# Mutating a minibinder against a SnoaL-like protein from Camelimonas

A surface that mixes oily side chains with charged ones poses a chemical trade-off. Covering nonpolar groups is favorable if the shapes match, while covering polar groups costs them their water and calls for replacement partners. An 85-residue minibinder faces this problem on a SnoaL-like protein from Camelimonas, at a site built from helices and loops. All structures and binding changes here are predictions from a computational model, and none is a measurement.

Target sequence: MGEVDQAAIAADFIRRWRAWAATHDPAGAAAMFADNPTLMSPVFHGPKQSKDYAVAVVCHALAVFENFRYVSEWSSDDGVILGFEANVGPHQLRGVDRFRLDDQGRVTELEVMIRPLNALAEVGERMKARFAASAA

Starting binder: GEEEKEKVKEALRNLRKAMRKALKNGYAEEDKEKVAEAMQDLKEALEEAGFSEKRVKKILLAMDLFYQFGFDFDVDEMFDIIINN

Modelled complex:
């Protein structure tokens, strides 16, 4: 019986996630998530448990963010937090992605928090336009 | 045909109504159940209208994104997007 090395899992995940985020590739996004992950976005009130949903949201969000970069990392037995900075139109924003991982380093939970309010509102408007277009 | 397309439009109208009520009531369980019913009705209307499984999945995902984010939509505009790509 082997113990799960959470530090190694976290380090490998961070490397993979950062690499994927730079590409915005939807196929790569799916590989990053467990089969039934929970996403908690900064815009809506409740968690949503769906891989297709999680993949769609993160891919739309990365397309909306301009000059996106991760600027900080924290990890513990409980998971990983990556801090990021970006722009959306004239607004500068900062946020954090909080991850929980399974034993294979796949995302089981992603919670996203963004400030300030005016930037988040613009993110919301651009996400809405992208959601409408994706129905086509 | 045209009758199936009208069923799609009516399903969208009903879904929008359910989503707005859910948002207004703070996503009470009864309201969430009504949204789920309306989503299923839309799925069935799209299938009857001859949309492929792939297209149905894309459309339902888009509507779920609107619902989860609390976004409203214009029924005529959304119908046009769905029917005319």
């Amino acid at each position: 019986m082997g113990e799960v090395d959470q530090a190694a899992i976290a380090a490998d995940f961070i490397r993979r996630w950062r690499a994927w985020a730079a590409t915005h590739d939807p196929a790569g996004a799916a590989a990053m998530f467990a089969d039934n992950p929970t996403l908690m976005s900064p815009v809506f009130h409740g968690p949503k448990q769906s891989k297709d949903y999680a993949v769609a949201v993160v891919c739309h969000a990365l397309a909306v963010f301009e000059n996106f970069r991760y600027v900080s990392e924290w990890s513990s037995d409980d998971g990983v937090i990556l801090g990021f900075e970006a722009n959306v139109g004239p607004h500068q924003l900062r946020g954090v992605d909080r991850f929980r991982l399974d034993d294979q380093g796949r995302v089981t939970e992603l919670e996203v928090m963004i400030r300030p309010l005016n930037a988040l509102a613009e993110v919301g408007e651009r996400m809405k336009a992208r959601f409408a277009a994706s129905a086509a | 045909g045209e009758e199936e397309k009208e069923k799609v439009k009516e399903a969208l109208r009903n879904l929008r109504k359910a989503m707005r009520k859910a948002l207004k009531n703070g996503y009470a369980e009864e309201d969430k159940e009504k949204v789920a019913e309306a989503m299923q009705d839309l799925k069935e209307a799209l299938e009857e209208a001859g949309f492929s499984e792939k297209r149905v999945k894309k459309i339902l995902l888009a509507m779920d994104l609107f619902y989860q984010f609390g976004f409203d939509f214009d029924v005529d505009e959304m119908f046009d997007i769905i029917i005319n790509n």

The binder's third helix lies across the site, presenting Leu65, Phe66 and Phe69, with Phe71 in the loop that follows. All reach the target's Phe131. Nearby, binder Lys57 and Asp64 form salt bridges with target Asp52 and Lys48, and the fourth helix meets the target's Ala132, Ala135 and Ala136.

Every mutation is in the binder. Each trial starts from the best design so far and is compared with it, and mutations are carried forward only where stated.

## Trial 1: p.Phe66Val and p.Phe69Pro

Together, p.Phe66Val and p.Phe69Pro are expected to hurt binding. Val66 keeps the target's Phe131 and Ala132 but no longer reaches Lys128. Pro69 gives up the ring's contacts with target Val43, Val57, Met127 and Phe131, meeting Phe44 and His45 instead. Lost nonpolar burial is a likely cause, and proline may also distort the helix, but this trial cannot divide the blame.

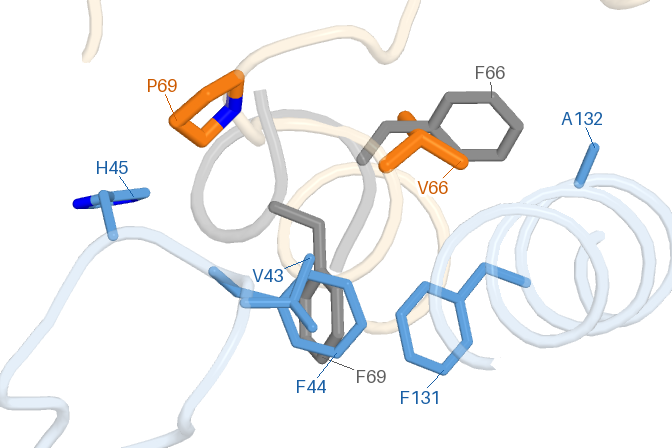
p.Phe66Val and p.Phe69Pro near target Val43, Phe44, His45, Phe131 and Ala132, with the old binder laid onto the new pose, old side chains gray, new ones orange and target residues blue. The close-ups each come from a single predicted structure, whose polar contacts are dashed; only those that persist from model to model count as bonds in the text.

## Trial 2: p.Phe69Ala

On its own, p.Phe69Ala is also expected to hurt. Alanine's methyl group touches only the target's Phe44, leaving the hydrophobic patch of Val43, Val57, Met127 and Phe131. Since alanine suits a helix well, the loss probably comes from the missing ring.

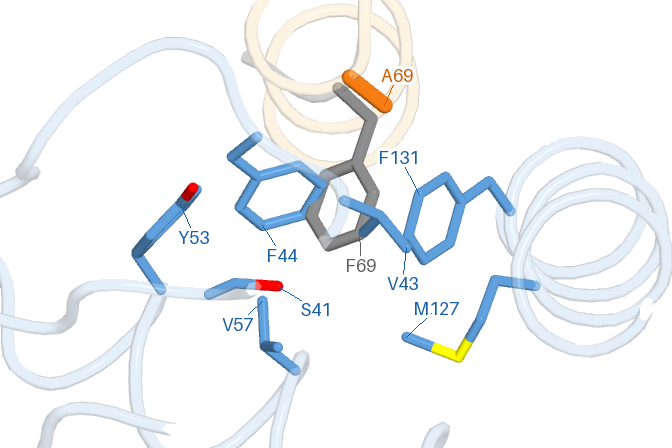
p.Phe69Ala beside target Val43, Phe44, Val57, Met127 and Phe131.

## Trial 3: p.Arg55His

Predicted binding holds about steady with p.Arg55His. In the third helix, arginine and histidine alike only graze the target's Ala135 and Ala136. With so little contact, the long cationic side chain apparently contributes little here.

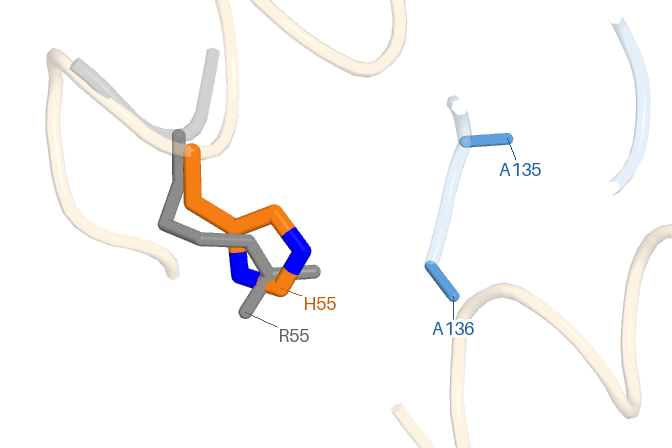
p.Arg55His near target Ala135 and Ala136.

## Trial 4: p.Leu65His

The mutation p.Leu65His is expected to hurt badly. Leucine nestles against the target's Tyr53, Ala56 and Phe131, whereas the histidine variant cannot be placed reliably on the target. A polar imidazole needs hydrogen-bond partners, which this largely nonpolar spot probably fails to supply.

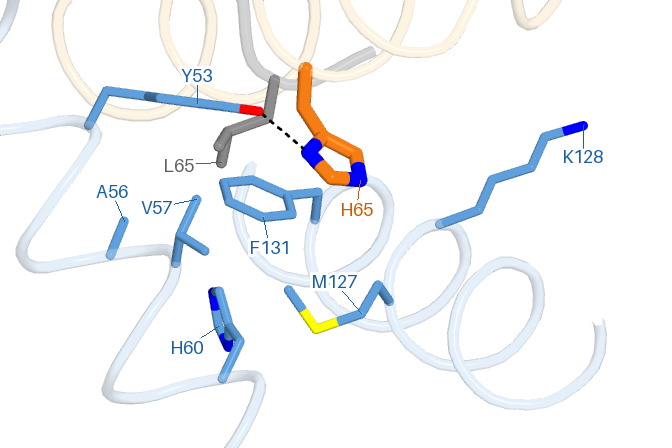
p.Leu65His among target residues including Tyr53, Ala56 and Phe131.

## Trial 5: p.Ile59Leu and p.Leu65Arg

Combining p.Ile59Leu with p.Leu65Arg is expected to hurt severely, and the resulting binding arrangement is uncertain. Ile59, also in the third helix, only skims the target's Ala135, while Leu65 sits against Tyr53, Ala56 and Phe131. Putting a charge in that nonpolar spot is the likelier culprit, consistent with the histidine result, although neither mutation is tested alone.

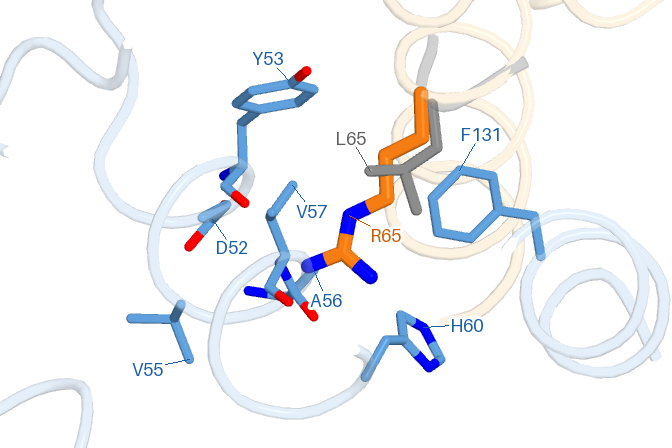
p.Leu65Arg near target Tyr53, Ala56 and Phe131, with the variant laid onto the earlier design's pose.

## Trial 6: p.Leu65Ile

The isomer swap p.Leu65Ile is expected to hurt. Isoleucine keeps the target's Tyr53 and Phe131 and trades Ala56 for Val57, while the binder's Phe69 and Phe71 both lose contact with Phe131. Branching closer to the backbone may unsettle the neighboring rings. Position 65 seems to need the right shape as well as hydrophobicity.

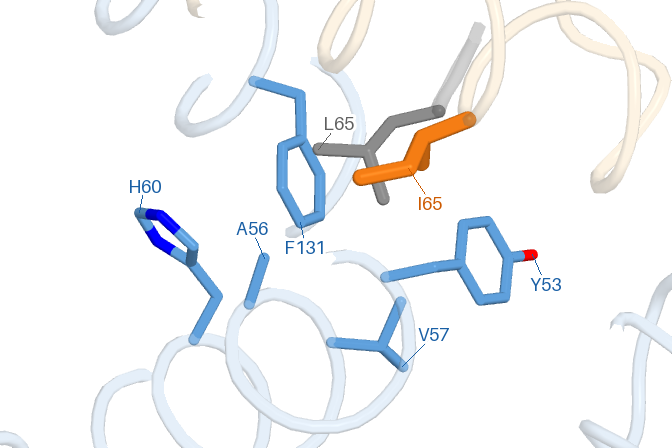
p.Leu65Ile beside target Tyr53, Ala56, Val57 and Phe131.

## Trial 7: p.Gln68Glu

With p.Gln68Glu, binding is expected to stay much the same. Glutamine, in the third helix, lies against the target's Phe44, Lys48 and Tyr53. Glutamate loses Phe44 but adds a salt bridge to Lys48. The attraction may do little more than repay the cost of stripping water from the charges.

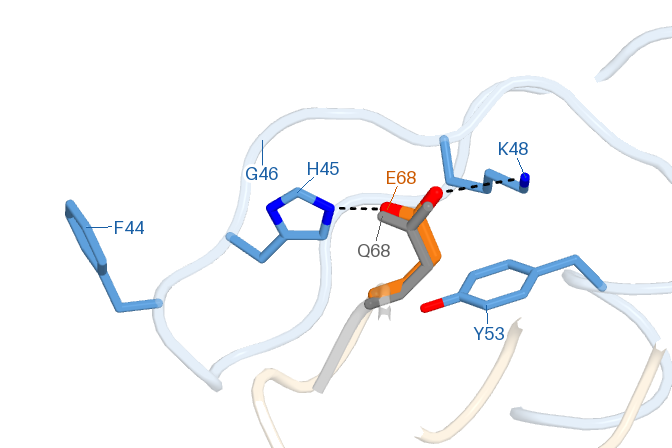
p.Gln68Glu near target Phe44, Lys48 and Tyr53.

## Trial 8: p.Tyr27Arg

The loop mutation p.Tyr27Arg is expected to help. Tyrosine rests on the target's His45, whereas arginine lies against Phe44, which the binder's Gln68 no longer contacts. Arginine can cover an aromatic ring while keeping its charged tip near water, which may suit this target loop. The mutation is carried forward into a new best design so far.

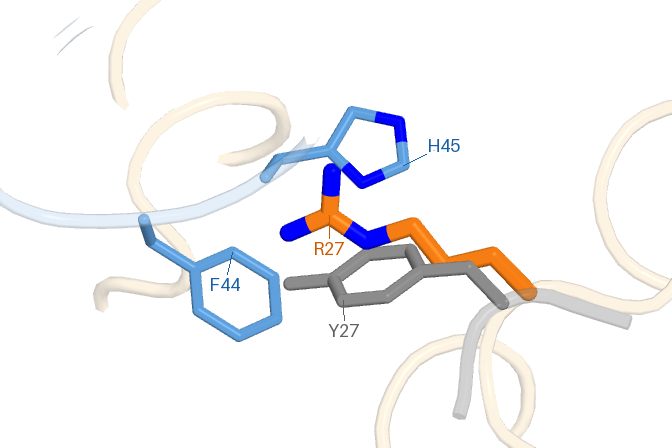
p.Tyr27Arg next to target Phe44 and His45.

## Trial 9: p.Asp64Gly and p.Met78Ile

As a pair, p.Asp64Gly and p.Met78Ile are expected to help. Position 64 loses its salt bridge to the target's Lys48, and glycine only brushes Tyr53. In the fourth helix, Ile78 contacts target Ala132 as methionine did. The binder's Leu61 gains target Asp52 and Tyr53, while Leu65 loses Ala56.

The third helix may be settling differently, or isoleucine may fit better, so neither mutation can take the credit. The salt bridge, at least, appears dispensable. Both mutations are carried forward.

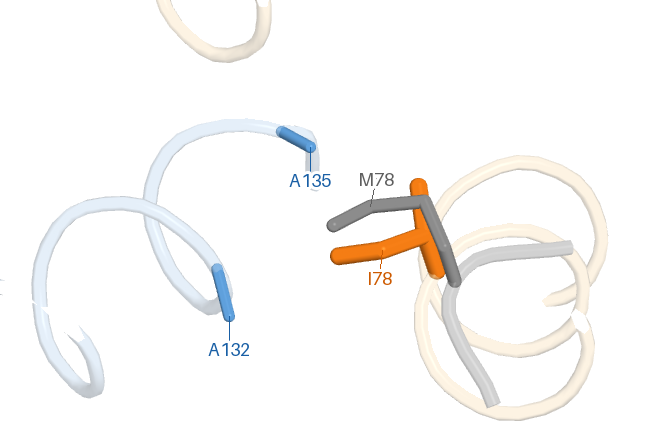
p.Met78Ile near target Ala132 and Ala135.

## Trial 10: p.Leu60Asn

Little change in binding is expected from p.Leu60Asn. Both side chains make only glancing contact with the target's Tyr53. Unlike position 65 on the same helix, this position tolerates a polar residue, probably because it lies at the margin of the interface.

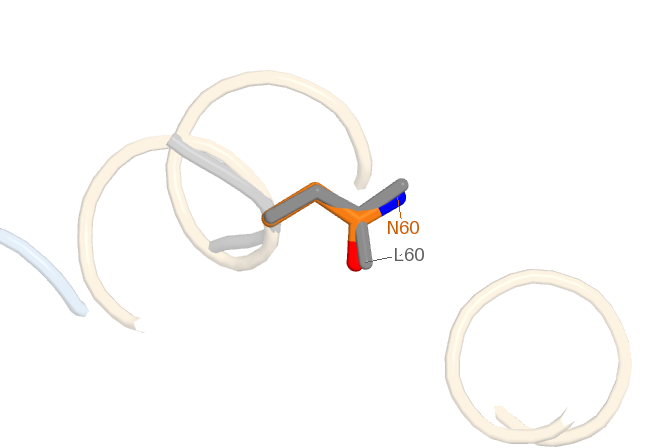
p.Leu60Asn, with no target residue close enough to be drawn.

## Trial 11: p.Phe69Leu

The nonpolar substitution p.Phe69Leu is expected to hurt greatly. In the best design so far, the ring reaches the target's Ser41, Val43, Val57, Met127 and Phe131; with leucine, no trustworthy placement emerges. Alongside the alanine result, this suggests a need for a broad, flat ring. The contacts do not explain why leucine costs more than the smaller alanine did in an earlier design.

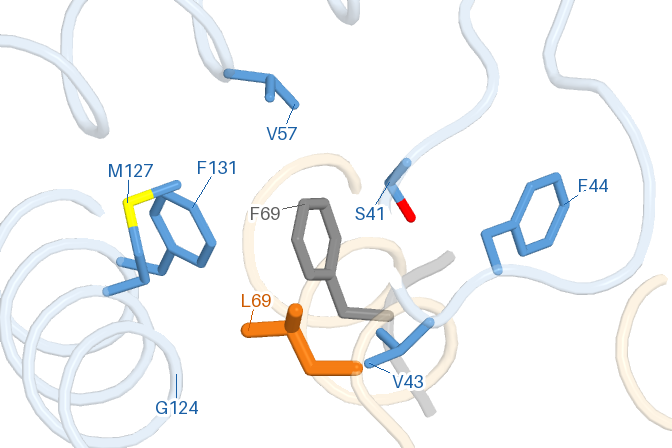
p.Phe69Leu among target Ser41, Val43, Val57, Met127 and Phe131.

## Trial 12: p.Phe71Trp

Enlarging the loop's aromatic residue with p.Phe71Trp is expected to hurt. Tryptophan meets the same target residues as phenylalanine: Val43, Gly124, Met127, Lys128 and Phe131. The contacts therefore offer no explanation, though the bulkier indole may fit the space less comfortably.

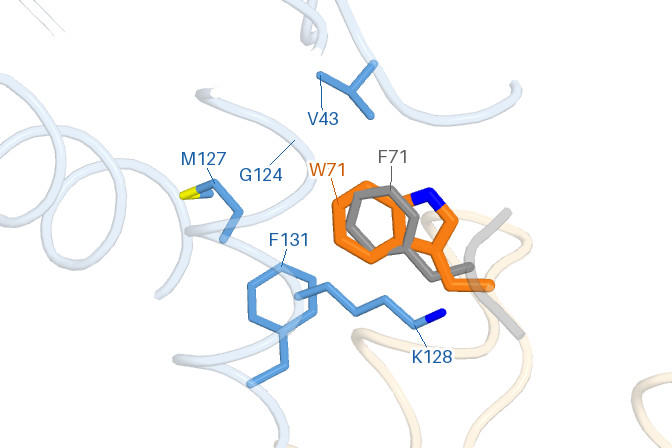
p.Phe71Trp against target Val43, Gly124, Met127, Lys128 and Phe131.

## Trial 13: p.Phe66Leu

For p.Phe66Leu, the predicted effect is about neutral. Leucine keeps the target's Phe131 but loses Ala132. Elsewhere, binder Ile81 also loses Ala132, and binder Leu65 regains target Ala56. These shifts may offset one another, and position 66 seems not to require an aromatic ring.

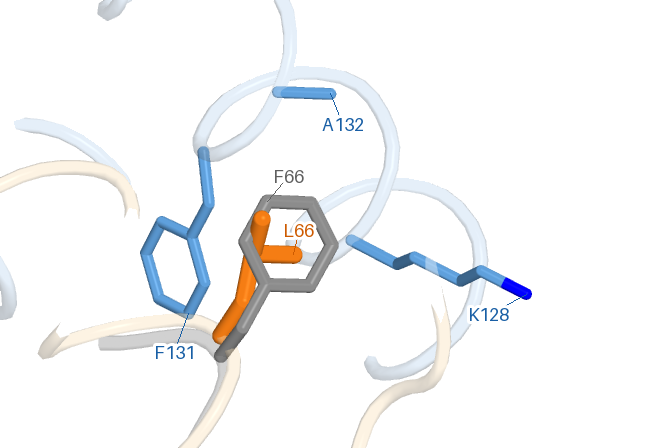
p.Phe66Leu beside target Lys128, Phe131 and Ala132.

## Trial 14: p.Lys58Glu and p.Ile82Thr

Made together, p.Lys58Glu and p.Ile82Thr are expected to hurt heavily, leaving the binder's position in doubt. Lys58, in the third helix, hydrogen-bonds to the backbone of Ala136, the target's C-terminal residue. Glutamate cannot donate such a bond and may be repelled by the terminal carboxylate. Ile82 hardly contacts target Ala135, but a polar threonine there could disturb the binder's fourth helix. Either mutation, or both, could be responsible.

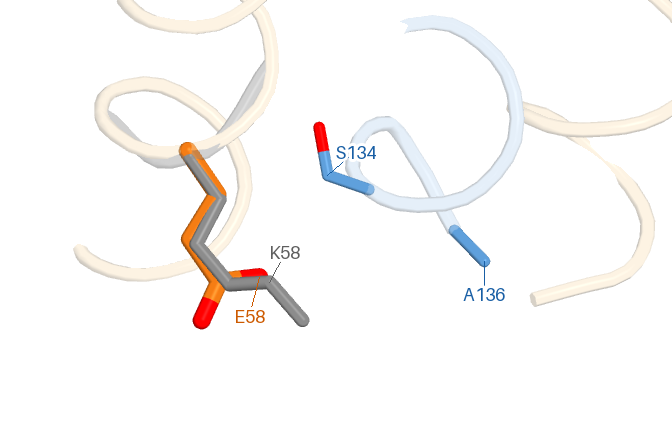
p.Lys58Glu near target Ser134 and Ala136, with the variant laid onto the earlier design's pose.

## Trial 15: p.Asn14Asp and p.Phe66Leu

Pairing p.Asn14Asp with p.Phe66Leu is expected to make little difference. Position 14, in the first helix, has no lasting contact with the target as either residue. Leu66 again holds target Phe131 and loses Ala132. The outcome matches p.Phe66Leu alone, suggesting that the added charge hardly matters.

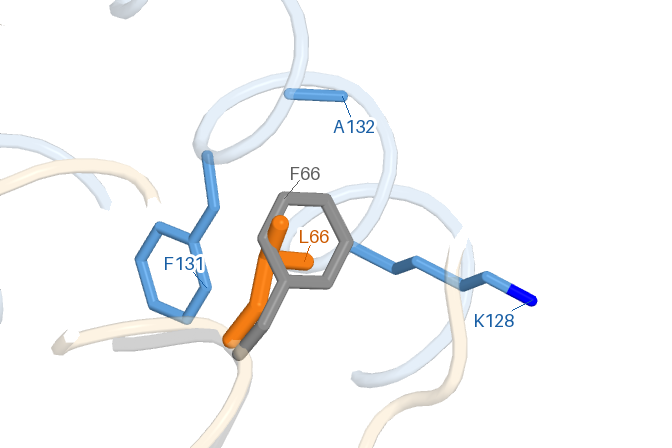
p.Phe66Leu near target Lys128, Phe131 and Ala132.

## Trial 16: p.Gln68Gly

Removing a side chain with p.Gln68Gly is expected to help. By now, glutamine hydrogen-bonds to the backbone of the target's Gly46 and leans on Lys48. Glycine gives up both and lightly touches Phe44 and Tyr53. Binder Leu65 regains target Ala56, and binder Phe69 gains target Tyr53, although Leu61 loses that tyrosine and Arg55 loses a hydrogen bond to the backbone of target Ala135.

The freed space may let the central hydrophobic residues seat better, something the glutamine-sized glutamate would not allow. The mutation is carried forward.

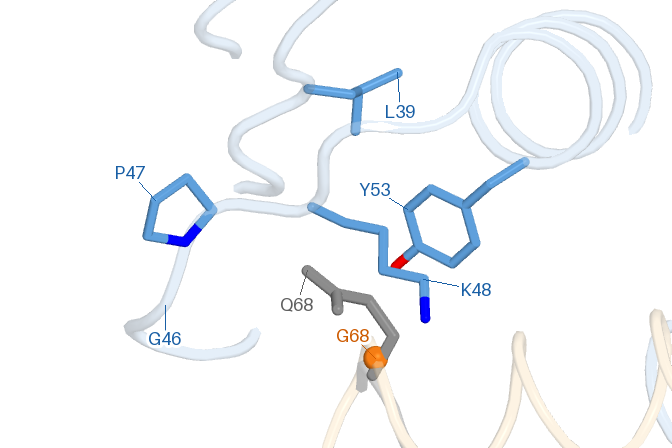
p.Gln68Gly near target Gly46, Lys48 and Tyr53.

## Trial 17: p.Ile59Met

Binding is expected to be hurt by p.Ile59Met. Methionine, like isoleucine, only skims the target's Ala135, so the contacts do not account for the loss. An effect on the binder's own packing is possible, which is a further reason not to assume that p.Ile59Leu was harmless in trial 5.

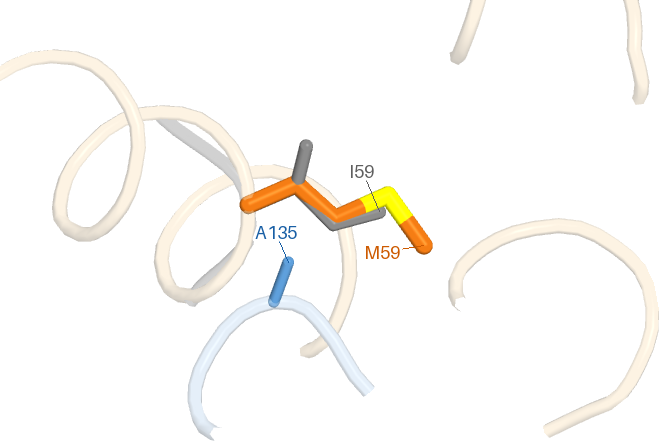
p.Ile59Met near target Ala135.

## The final design

The best design overall carries p.Tyr27Arg, p.Asp64Gly, p.Met78Ile and p.Gln68Gly. It is predicted to bind far better than the starting binder, and its interface is modelled with confidence.

Final binder: GEEEKEKVKEALRNLRKAMRKALKNGRAEEDKEKVAEAMQDLKEALEEAGFSEKRVKKILLAMGLFYGFGFDFDVDEIFDIIINN

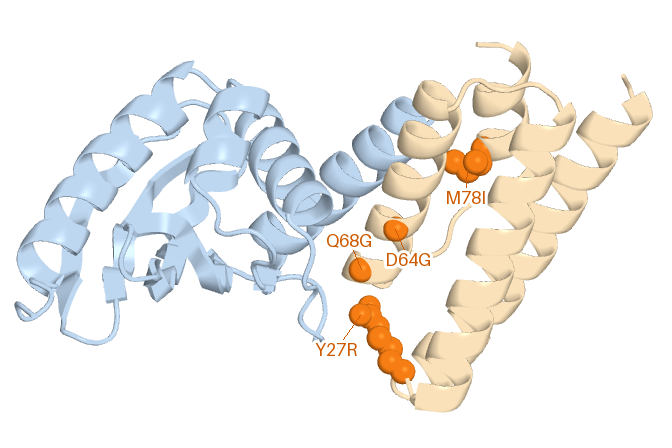
The whole final complex, with the target pale blue, the binder pale orange and side chains that differ from the start as orange spheres.

## What this target wants from a binder

The predictions favor a closely fitted hydrophobic cluster around the target's Phe131. The binder does best with leucine at 65, against target Tyr53 and Ala56; phenylalanine at 69, spanning target Val43, Val57 and Met127; and phenylalanine at 71, by target Gly124 and Lys128. Position 66 accepts phenylalanine or leucine.

Around that cluster, the predictions favor arginine at 27 against the target's Phe44 and glycine at 68. Glycine at 64 and isoleucine at 78 are supported only as a pair. Lys58 and Ile82 are safest retained, as is Ile59, while positions 14, 55 and 60 tolerate the substitutions tried.

The changes to avoid, by the same predictions, are polar or β-branched residues at 65, smaller nonaromatic residues at 69 and tryptophan at 71. A salt bridge to the target's Lys48 brings no evident gain, so the fit of the nonpolar side chains appears to deserve priority.